# Side-chain chemistry at a nanobody interface with a reductase C-terminal domain

The site on this target, a reductase C-terminal domain-containing protein from Actinomycetes, posed a problem of mixed chemistry. Its strands presented aromatic and aliphatic side chains, while the adjoining loops added further rings, a methionine and a charged arginine. A binder had to fit this uneven surface and compensate any polar group that it shielded from water.

Target sequence: MEYVGFVKPGGYDQVVFRGDVAAREFIAFWLKDDRVLAGMNVNIWDVIEPIEELIRARTPVDPRALADPDQPLDHLPR

Starting nanobody (VHH): QVQLVETGGGLVQPGGSLKLSCAASGSINAETIVGWYRQAPGKQRELVATMPTEDNISSEDSVKGRFTISRDNAKNTVYLQMNSLKPEDTAVYYCNALLLGPNAGDYWGQGTQVTVSS

Predicted structure:
Amino acid sequence: MEYVGFVKPGGYDQVVFRGDVAAREFIAFWLKDDRVLAGMNVNIWDVIEPIEELIRARTPVDPRALADPDQPLDHLPR
Amino acid sequence: QVQLVETGGGLVQPGGSLKLSCAASGSINAETIVGWYRQAPGKQRELVATMPTEDNISSEDSVKGRFTISRDNAKNTVYLQMNSLKPEDTAVYYCNALLLGPNAGDYWGQGTQVTVSS
């Protein structure tokens, strides 16, 4: 499990899950105003760079696309 | 740091009921993913029920309609209500709490034995 990014207390308004939470194979994202502030992978590998790119971009993402495992993280609607 | 202690296991006849409790000694919050797992002799540990949020519950097909996971955040306690018990439900039942965020942790209880036998 790896956590990247930063969220101050009270600094997010949504947590979005992507993947299969029951199978313990997922990513959690902390958002504010549809912008990714932090992310955490659970039993999903090679996703840290895409998560960090979303955080650095600071542009709104569609939370539904973010939650959709069939939607590539590096090709999300901006 | 979270410690989990299961209680409520025991011997019960087929068709009977038990309610398991899992007390957490540290803080768990609304984003903590809780679940119950079981391991029968000679088998791998399997998911019984999980509750990623208070409004989202997932259960194994073999226990659907019979087992209900719930939680009381004020008491830091997770429950598993088991009804219509069958001999196939005999196992050690484990509580799990998966904490998310910068202080993430995957915590397991020591387990409580449930035996369903005439």
């Amino acid at each position: 499990m790896e956590y990247v990014g930063f969220v101050k207390p009270g600094g997010y308004d949504q947590v979005v899950f992507r993947g299969d939470v029951a199978a313990r194979e997922f990513i959690a994202f902390w958002l504010k105003d549809d912008r990714v502030l932090a992310g955490m992978n659970v039993n999903i590998w090679d996703v840290i760079e895409p998560i960090e790119e979303l955080i650095r971009a600071r542009t709104p993402v569609d939370p539904r696309a973010l939650a959709d495992p069939d939607q590539p993280l590096d090709h999300l609607p901006r | 740091q979270v410690q989990l202690v299961e209680t409520g296991g025991g011997l019960v006849q087929p068709g009977g009921s038990l309610k398991l409790s899992c007390a957490a000694s540290g803080s768990i919050n609304a984003e903590t993913i809780v679940g119950w797992y079981r391991q029968a002799p000679g088998k791998q540990r399997e998911l019984v029920a999980t509750m990623p949020t208070e409004d989202n519950i997932s259960s194994e097909d073999s226990v659907k309609g019979r087992f209900t996971i719930s939680r009381d955040n004020a008491k830091n306690t997770v429950y598993l209500q088991m009804n219509s018990l069958k001999p196939e439900d005999t196992a050690v039942y484990y509580c799990n709490a998966l904490l998310l965020g910068p202080n993430a942790g995957d915590y397991w209880g020591q387990g409580t034995q449930v035996t369903v036998s005439s």

Residues are numbered sequentially along each chain, without an antibody numbering scheme. All structures and binding effects were computed, and none was measured.

## L98T

Binder L98, in CDR3, lay against target M1 and F26. Replacing it with threonine in the starting design appeared highly unfavorable to predicted binding. The mutant could not be placed reliably on the target, possibly because a short, polar side chain could not cover these nonpolar neighbors. Leucine was retained.

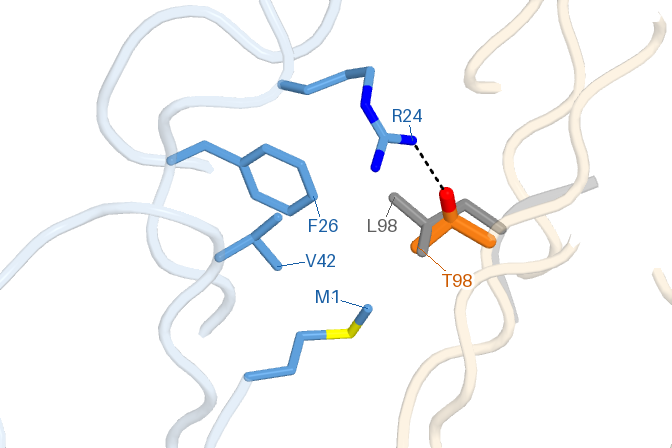
L98T with target M1, R24, F26 and V42, showing the old side chain in gray, the new one in orange and target residues in blue. Dashes in these pictures mark polar contacts in a single prediction; the text counts only contacts that most of the models share.

## E31F

In CDR1, binder E31 rested against target Y12 and hydrogen-bonded to it. E31F was flagged for a predicted loss of affinity and was discarded. The phenylalanine contacted target Y12 and V15 but made no hydrogen bond, suggesting that extra nonpolar contact did not repay the lost polar interaction.

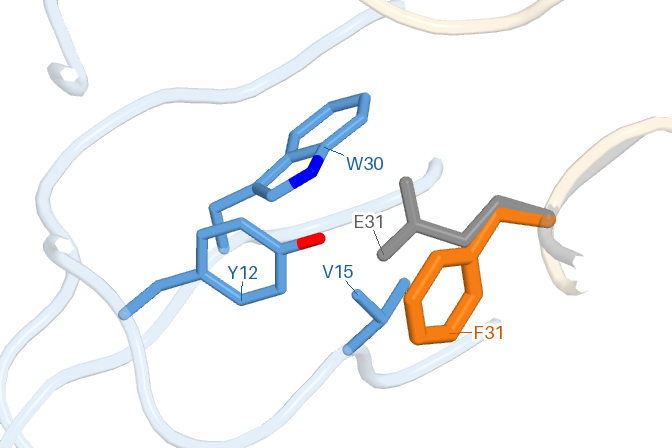
E31F with target Y12, V15 and W30.

## N29S

Binder N29, also in CDR1, had no persistent partner on the target. The N29S substitution was essentially neutral for predicted affinity and was not adopted. Serine likewise made no lasting contact, which probably explains the indifference.

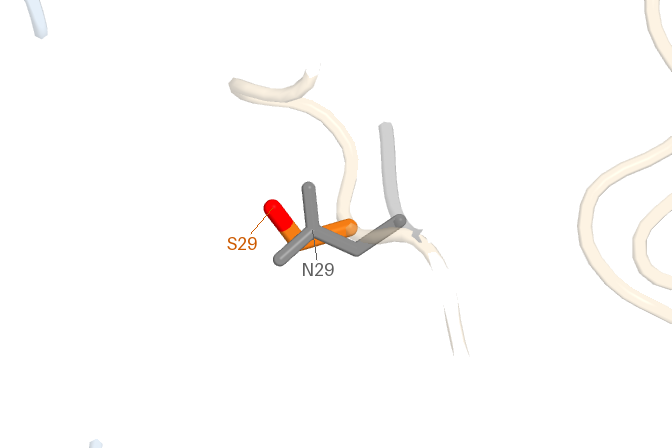
N29S, with no target residue near enough to be drawn.

## S58D

Binder S58, in CDR2, only grazed target A22. With aspartate in its place, modelled binding held steady, and serine was kept. The new side chain was equally peripheral, so its charge probably remained in water.

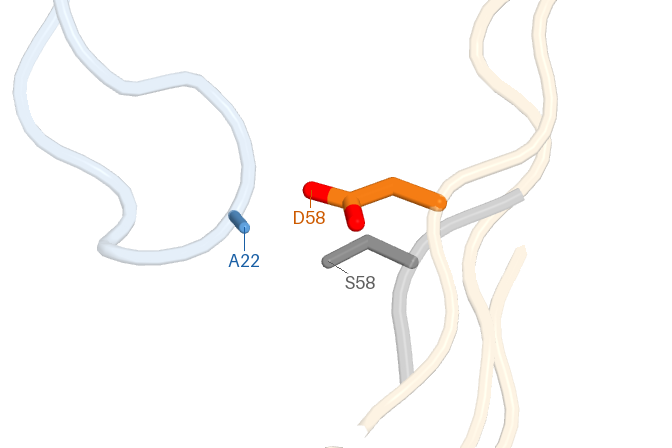
S58D beside target A22.

## N96G, L100Y and D106Y

This mutant altered three CDR3 residues. Binder N96 hydrogen-bonded to target R24, binder D106 formed a salt bridge with the same arginine, and binder L100 sat among target F17, F26, W30 and M40. The computed verdict was a severely impaired binder, which was rejected.

No dependable pose emerged. The mutations may have removed the arginine's polar partners while crowding the leucine's site with a larger ring, but their effects could not be separated.

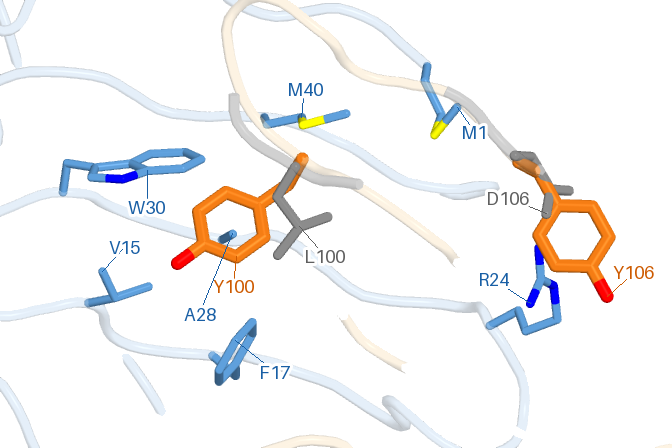
L100Y and D106Y, overlaid on the earlier pose, with target residues including F17, R24, W30 and M40.

## S58R, N96P and L100S

These mutations replaced binder S58, which brushed target A22, binder N96, a partner of target R24, and binder L100, in the target's aromatic cluster. In short, much worse binding was predicted, and none was kept.

The binding geometry was unresolved. Serine would fill little of the leucine's space, and proline would remove the amide side chain and constrain the backbone. Either could have contributed.

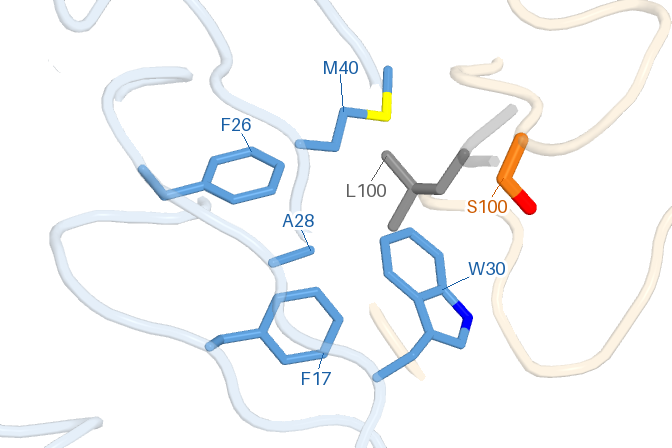
L100S, overlaid on the earlier pose, with target F17, F26, A28, W30 and M40.

## P52R

Binder P52, in CDR2, contacted target V21. Arginine at this position appeared favorable to predicted binding, and the mutant became the best design so far.

Binder R52 lay against target F17 instead. Its long side chain may have helped by reaching the aromatic ring, although release of proline's backbone constraint was also possible. It formed no salt bridge.

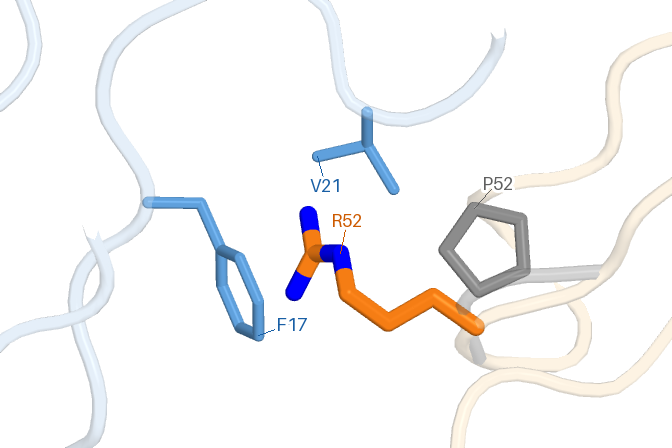
P52R with target F17 and V21.

## S58K

In the design carrying R52, binder S58 still only skimmed target A22. S58K registered as making little difference to predicted affinity and was not carried forward. Lysine made fuller contact with the alanine, but with aspartate also neutral, this position seemed insensitive to charge.

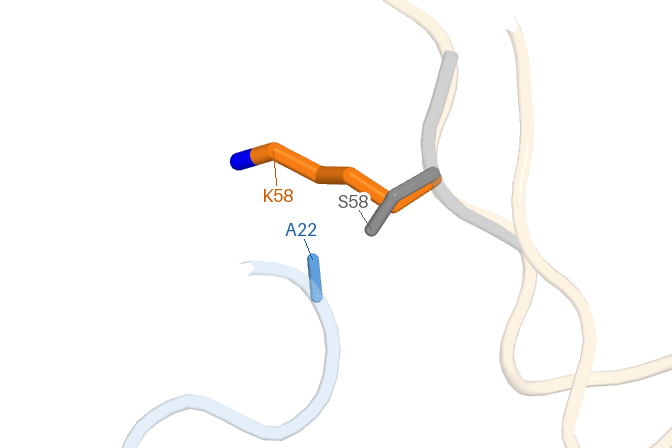
S58K beside target A22.

## G101I

Binder G101, in CDR3, made marginal contact with target Y3, W30 and M40. The G101I substitution sharply reduced predicted affinity, so glycine stayed.

Isoleucine pressed against target Y3 and W30, while neighboring binder P102 lost its contact with that tyrosine. A β-branched residue may have distorted a turn that relied on glycine's small size or flexibility, outweighing the new contacts.

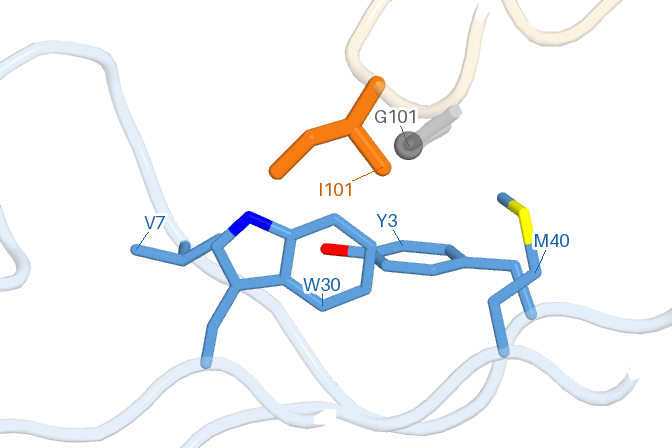
G101I with target Y3, V7, W30 and M40.

## I33V, R52A and L98F

This mutant changed all three CDRs. Binder I33 had touched target V21 and F26, binder R52 target F17, and binder L98 target M1 and F26. Modelled binding improved, and all three mutations entered the best design so far.

Binder V33 and A52 each contacted target F17 and V21, and binder T53 also gained contact with that phenylalanine. Binder F98 kept the leucine's partners and added target R24 and V42. The larger ring plausibly covered more surface while the smaller residues let CDR2 settle closer, but no single mutation could be credited.

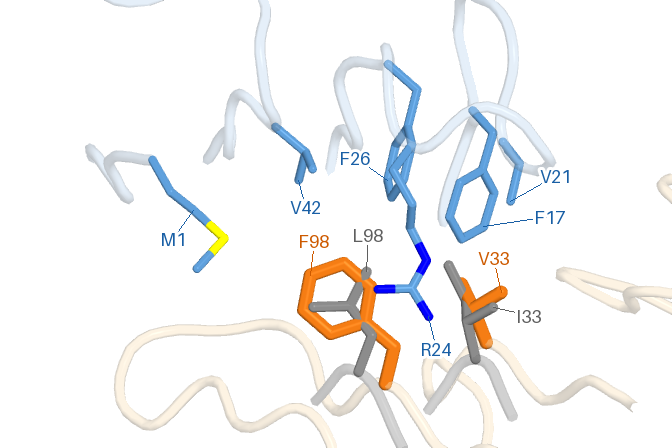
L98F and I33V with target M1, F17, V21, R24, F26 and V42.

## E31P, P102F and D106Y

Binder E31 now touched target V15 as well as its hydrogen-bond partner, target Y12. In CDR3, binder P102 leaned on target Y3, and binder D106 paired with target R24. The triple mutant was predicted to be a far poorer binder and was dropped.

The nanobody adopted a different pose. Its P31 scarcely reached target Y12, its F102 had no stable partner, and its Y106 lay against target R24, F26 and V42. This new packing apparently failed to offset the lost hydrogen bond, salt bridge and tyrosine contact.

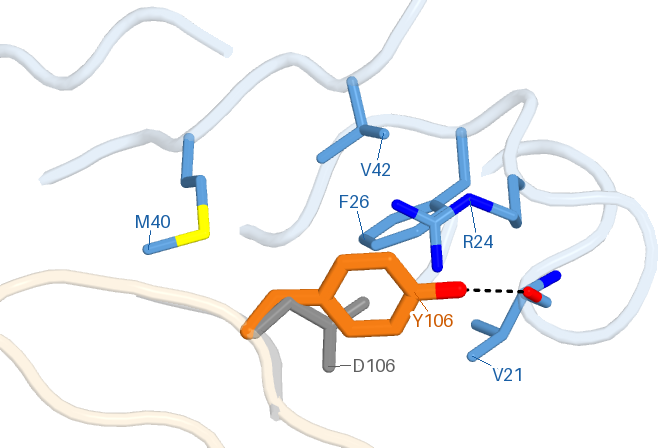
D106Y, with the old binder overlaid on the new pose, near target residues including R24, F26 and V42.

## P102W

Binder P102, which contacted target Y3, was next changed alone to tryptophan. In brief, no appreciable change in binding was predicted, and proline remained. The indole met the same tyrosine and found no other partner, suggesting that bulk alone offered little here.

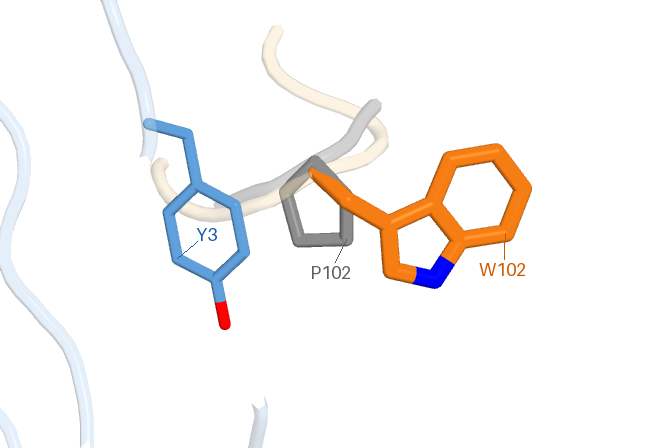
P102W beside target Y3.

## L100S, P102F and D106W

These CDR3 mutations replaced the leucine in the target's aromatic cluster, the proline against target Y3 and the aspartate paired with target R24. Together they appeared strongly unfavorable to predicted binding and were not retained.

The model gave no trustworthy arrangement of the complex. Because binder position 102 had tolerated a large aromatic residue, loss of the leucine or the salt bridge was the likelier cause.

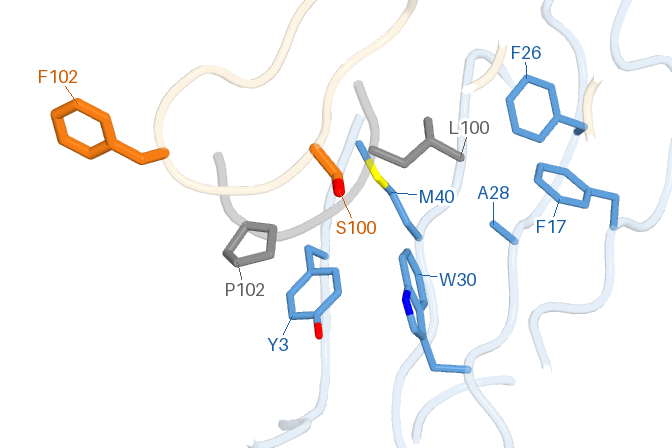
L100S and P102F, overlaid on the earlier pose, with target residues including Y3, F17, F26 and W30.

## N96T, F98Y and D106G

Binder N96, F98 and D106 all engaged target R24, and the phenylalanine also met target M1, F26 and V42. Their joint replacement was flagged for a large predicted affinity loss, leaving the best design so far unchanged.

New contacts could not be assigned with confidence. Glycine removed the countercharge, threonine may not have reproduced the hydrogen bond, and tyrosine brought a hydroxyl to a largely nonpolar patch. Any of these could have mattered.

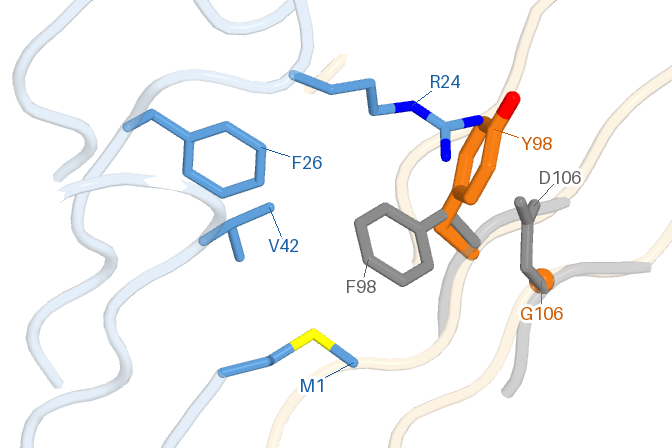
F98Y and D106G, overlaid on the earlier pose, with target M1, R24, F26 and V42.

## P102R

Binder P102 still rested on target Y3. The P102R substitution enhanced predicted affinity and was incorporated into the best design so far.

Arginine contacted both target Y3 and F6. In CDR1, binder A30 gained contact with target V15, while binder E31 exchanged that valine for target W30. Arginine's flexible chain and flat, charged tip suit aromatic surfaces, and reaching a ring that proline and tryptophan had missed may explain the gain. The CDR1 adjustment may also have contributed.

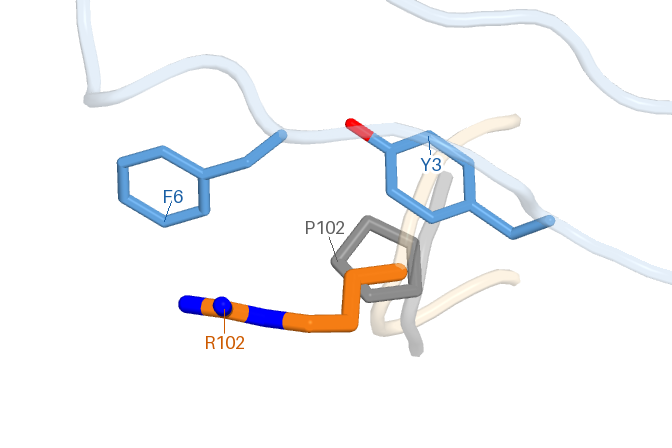
P102R with target Y3 and F6.

## F98T

Binder F98 spanned target M1, R24, F26 and V42. With threonine there, computed binding worsened greatly, and phenylalanine was kept. As with L98T, no reliable pose was found, supporting the inference that this position needed a sizable hydrophobic side chain.

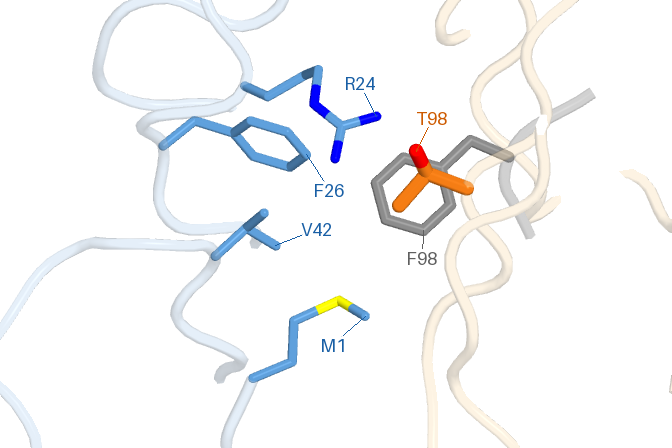
F98T with target M1, R24, F26 and V42.

## N56T, N96T and L100M

Binder N56, in CDR2, lightly touched target F17 and V21. Binder N96 hydrogen-bonded to target R24, and binder L100 occupied the aromatic cluster. The predicted verdict on this mutant was a much weaker binder, and it was set aside.

Its placement was too uncertain for contacts to explain the result. The mutations were chemically mild, so exact shape at binder position 96 or 100 may have mattered, though neither was tested alone.

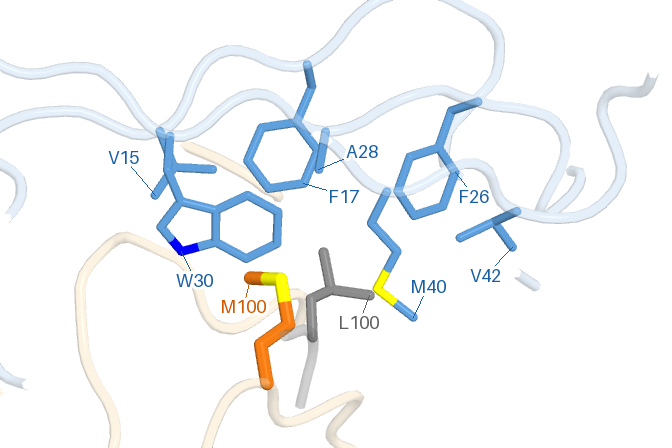
L100M, overlaid on the earlier pose, with target residues including F17, F26, W30 and M40.

## The design carrying I33V, P52A, L98F and P102R

The best design overall carried these four mutations and was predicted to bind far better than the starting nanobody, with a confidently modelled interface.

Final sequence: QVQLVETGGGLVQPGGSLKLSCAASGSINAETVVGWYRQAPGKQRELVATMATEDNISSEDSVKGRFTISRDNAKNTVYLQMNSLKPEDTAVYYCNAFLLGRNAGDYWGQGTQVTVSS

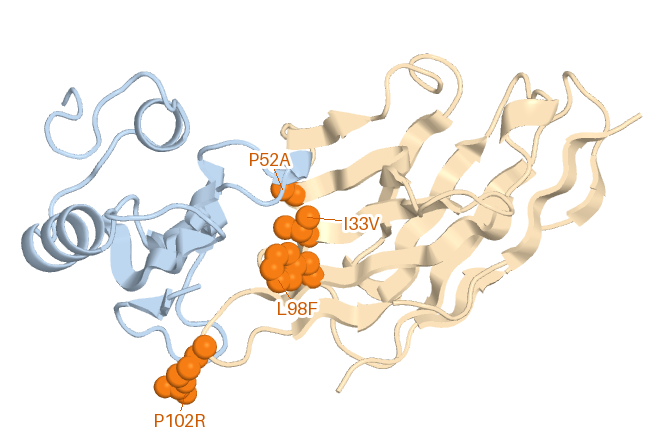
The whole final complex, with the target in pale blue, the binder in pale orange and side chains that differ from the start as orange spheres.

## What the predictions favored

The predictions favored a hydrophobic CDR3 center flanked by polar partners for target R24. Binder position 98 called for a large nonpolar residue against target M1 and F26, with phenylalanine in the best design. Binder L100 fitted among target F17, F26, W30 and M40, while binder N96 and D106 supplied a hydrogen bond and a countercharge to the arginine. Every mutant altering any of these last three fared far worse, although each carried several mutations.

Around this center, the favored binder had arginine at 102 to reach target Y3 and F6, and a hydrogen-bonding glutamate at 31, whose final partner was target W30. Compact binder residues V33 and A52, supported only in combination with F98, joined binder T53 over target F17. Binder positions 29 and 58 were indifferent to the mutations tried.

The predictions argued against threonine at binder position 98, isoleucine in place of glycine at 101, phenylalanine at 31, and combinations that replaced L100 or removed the polar partners of target R24.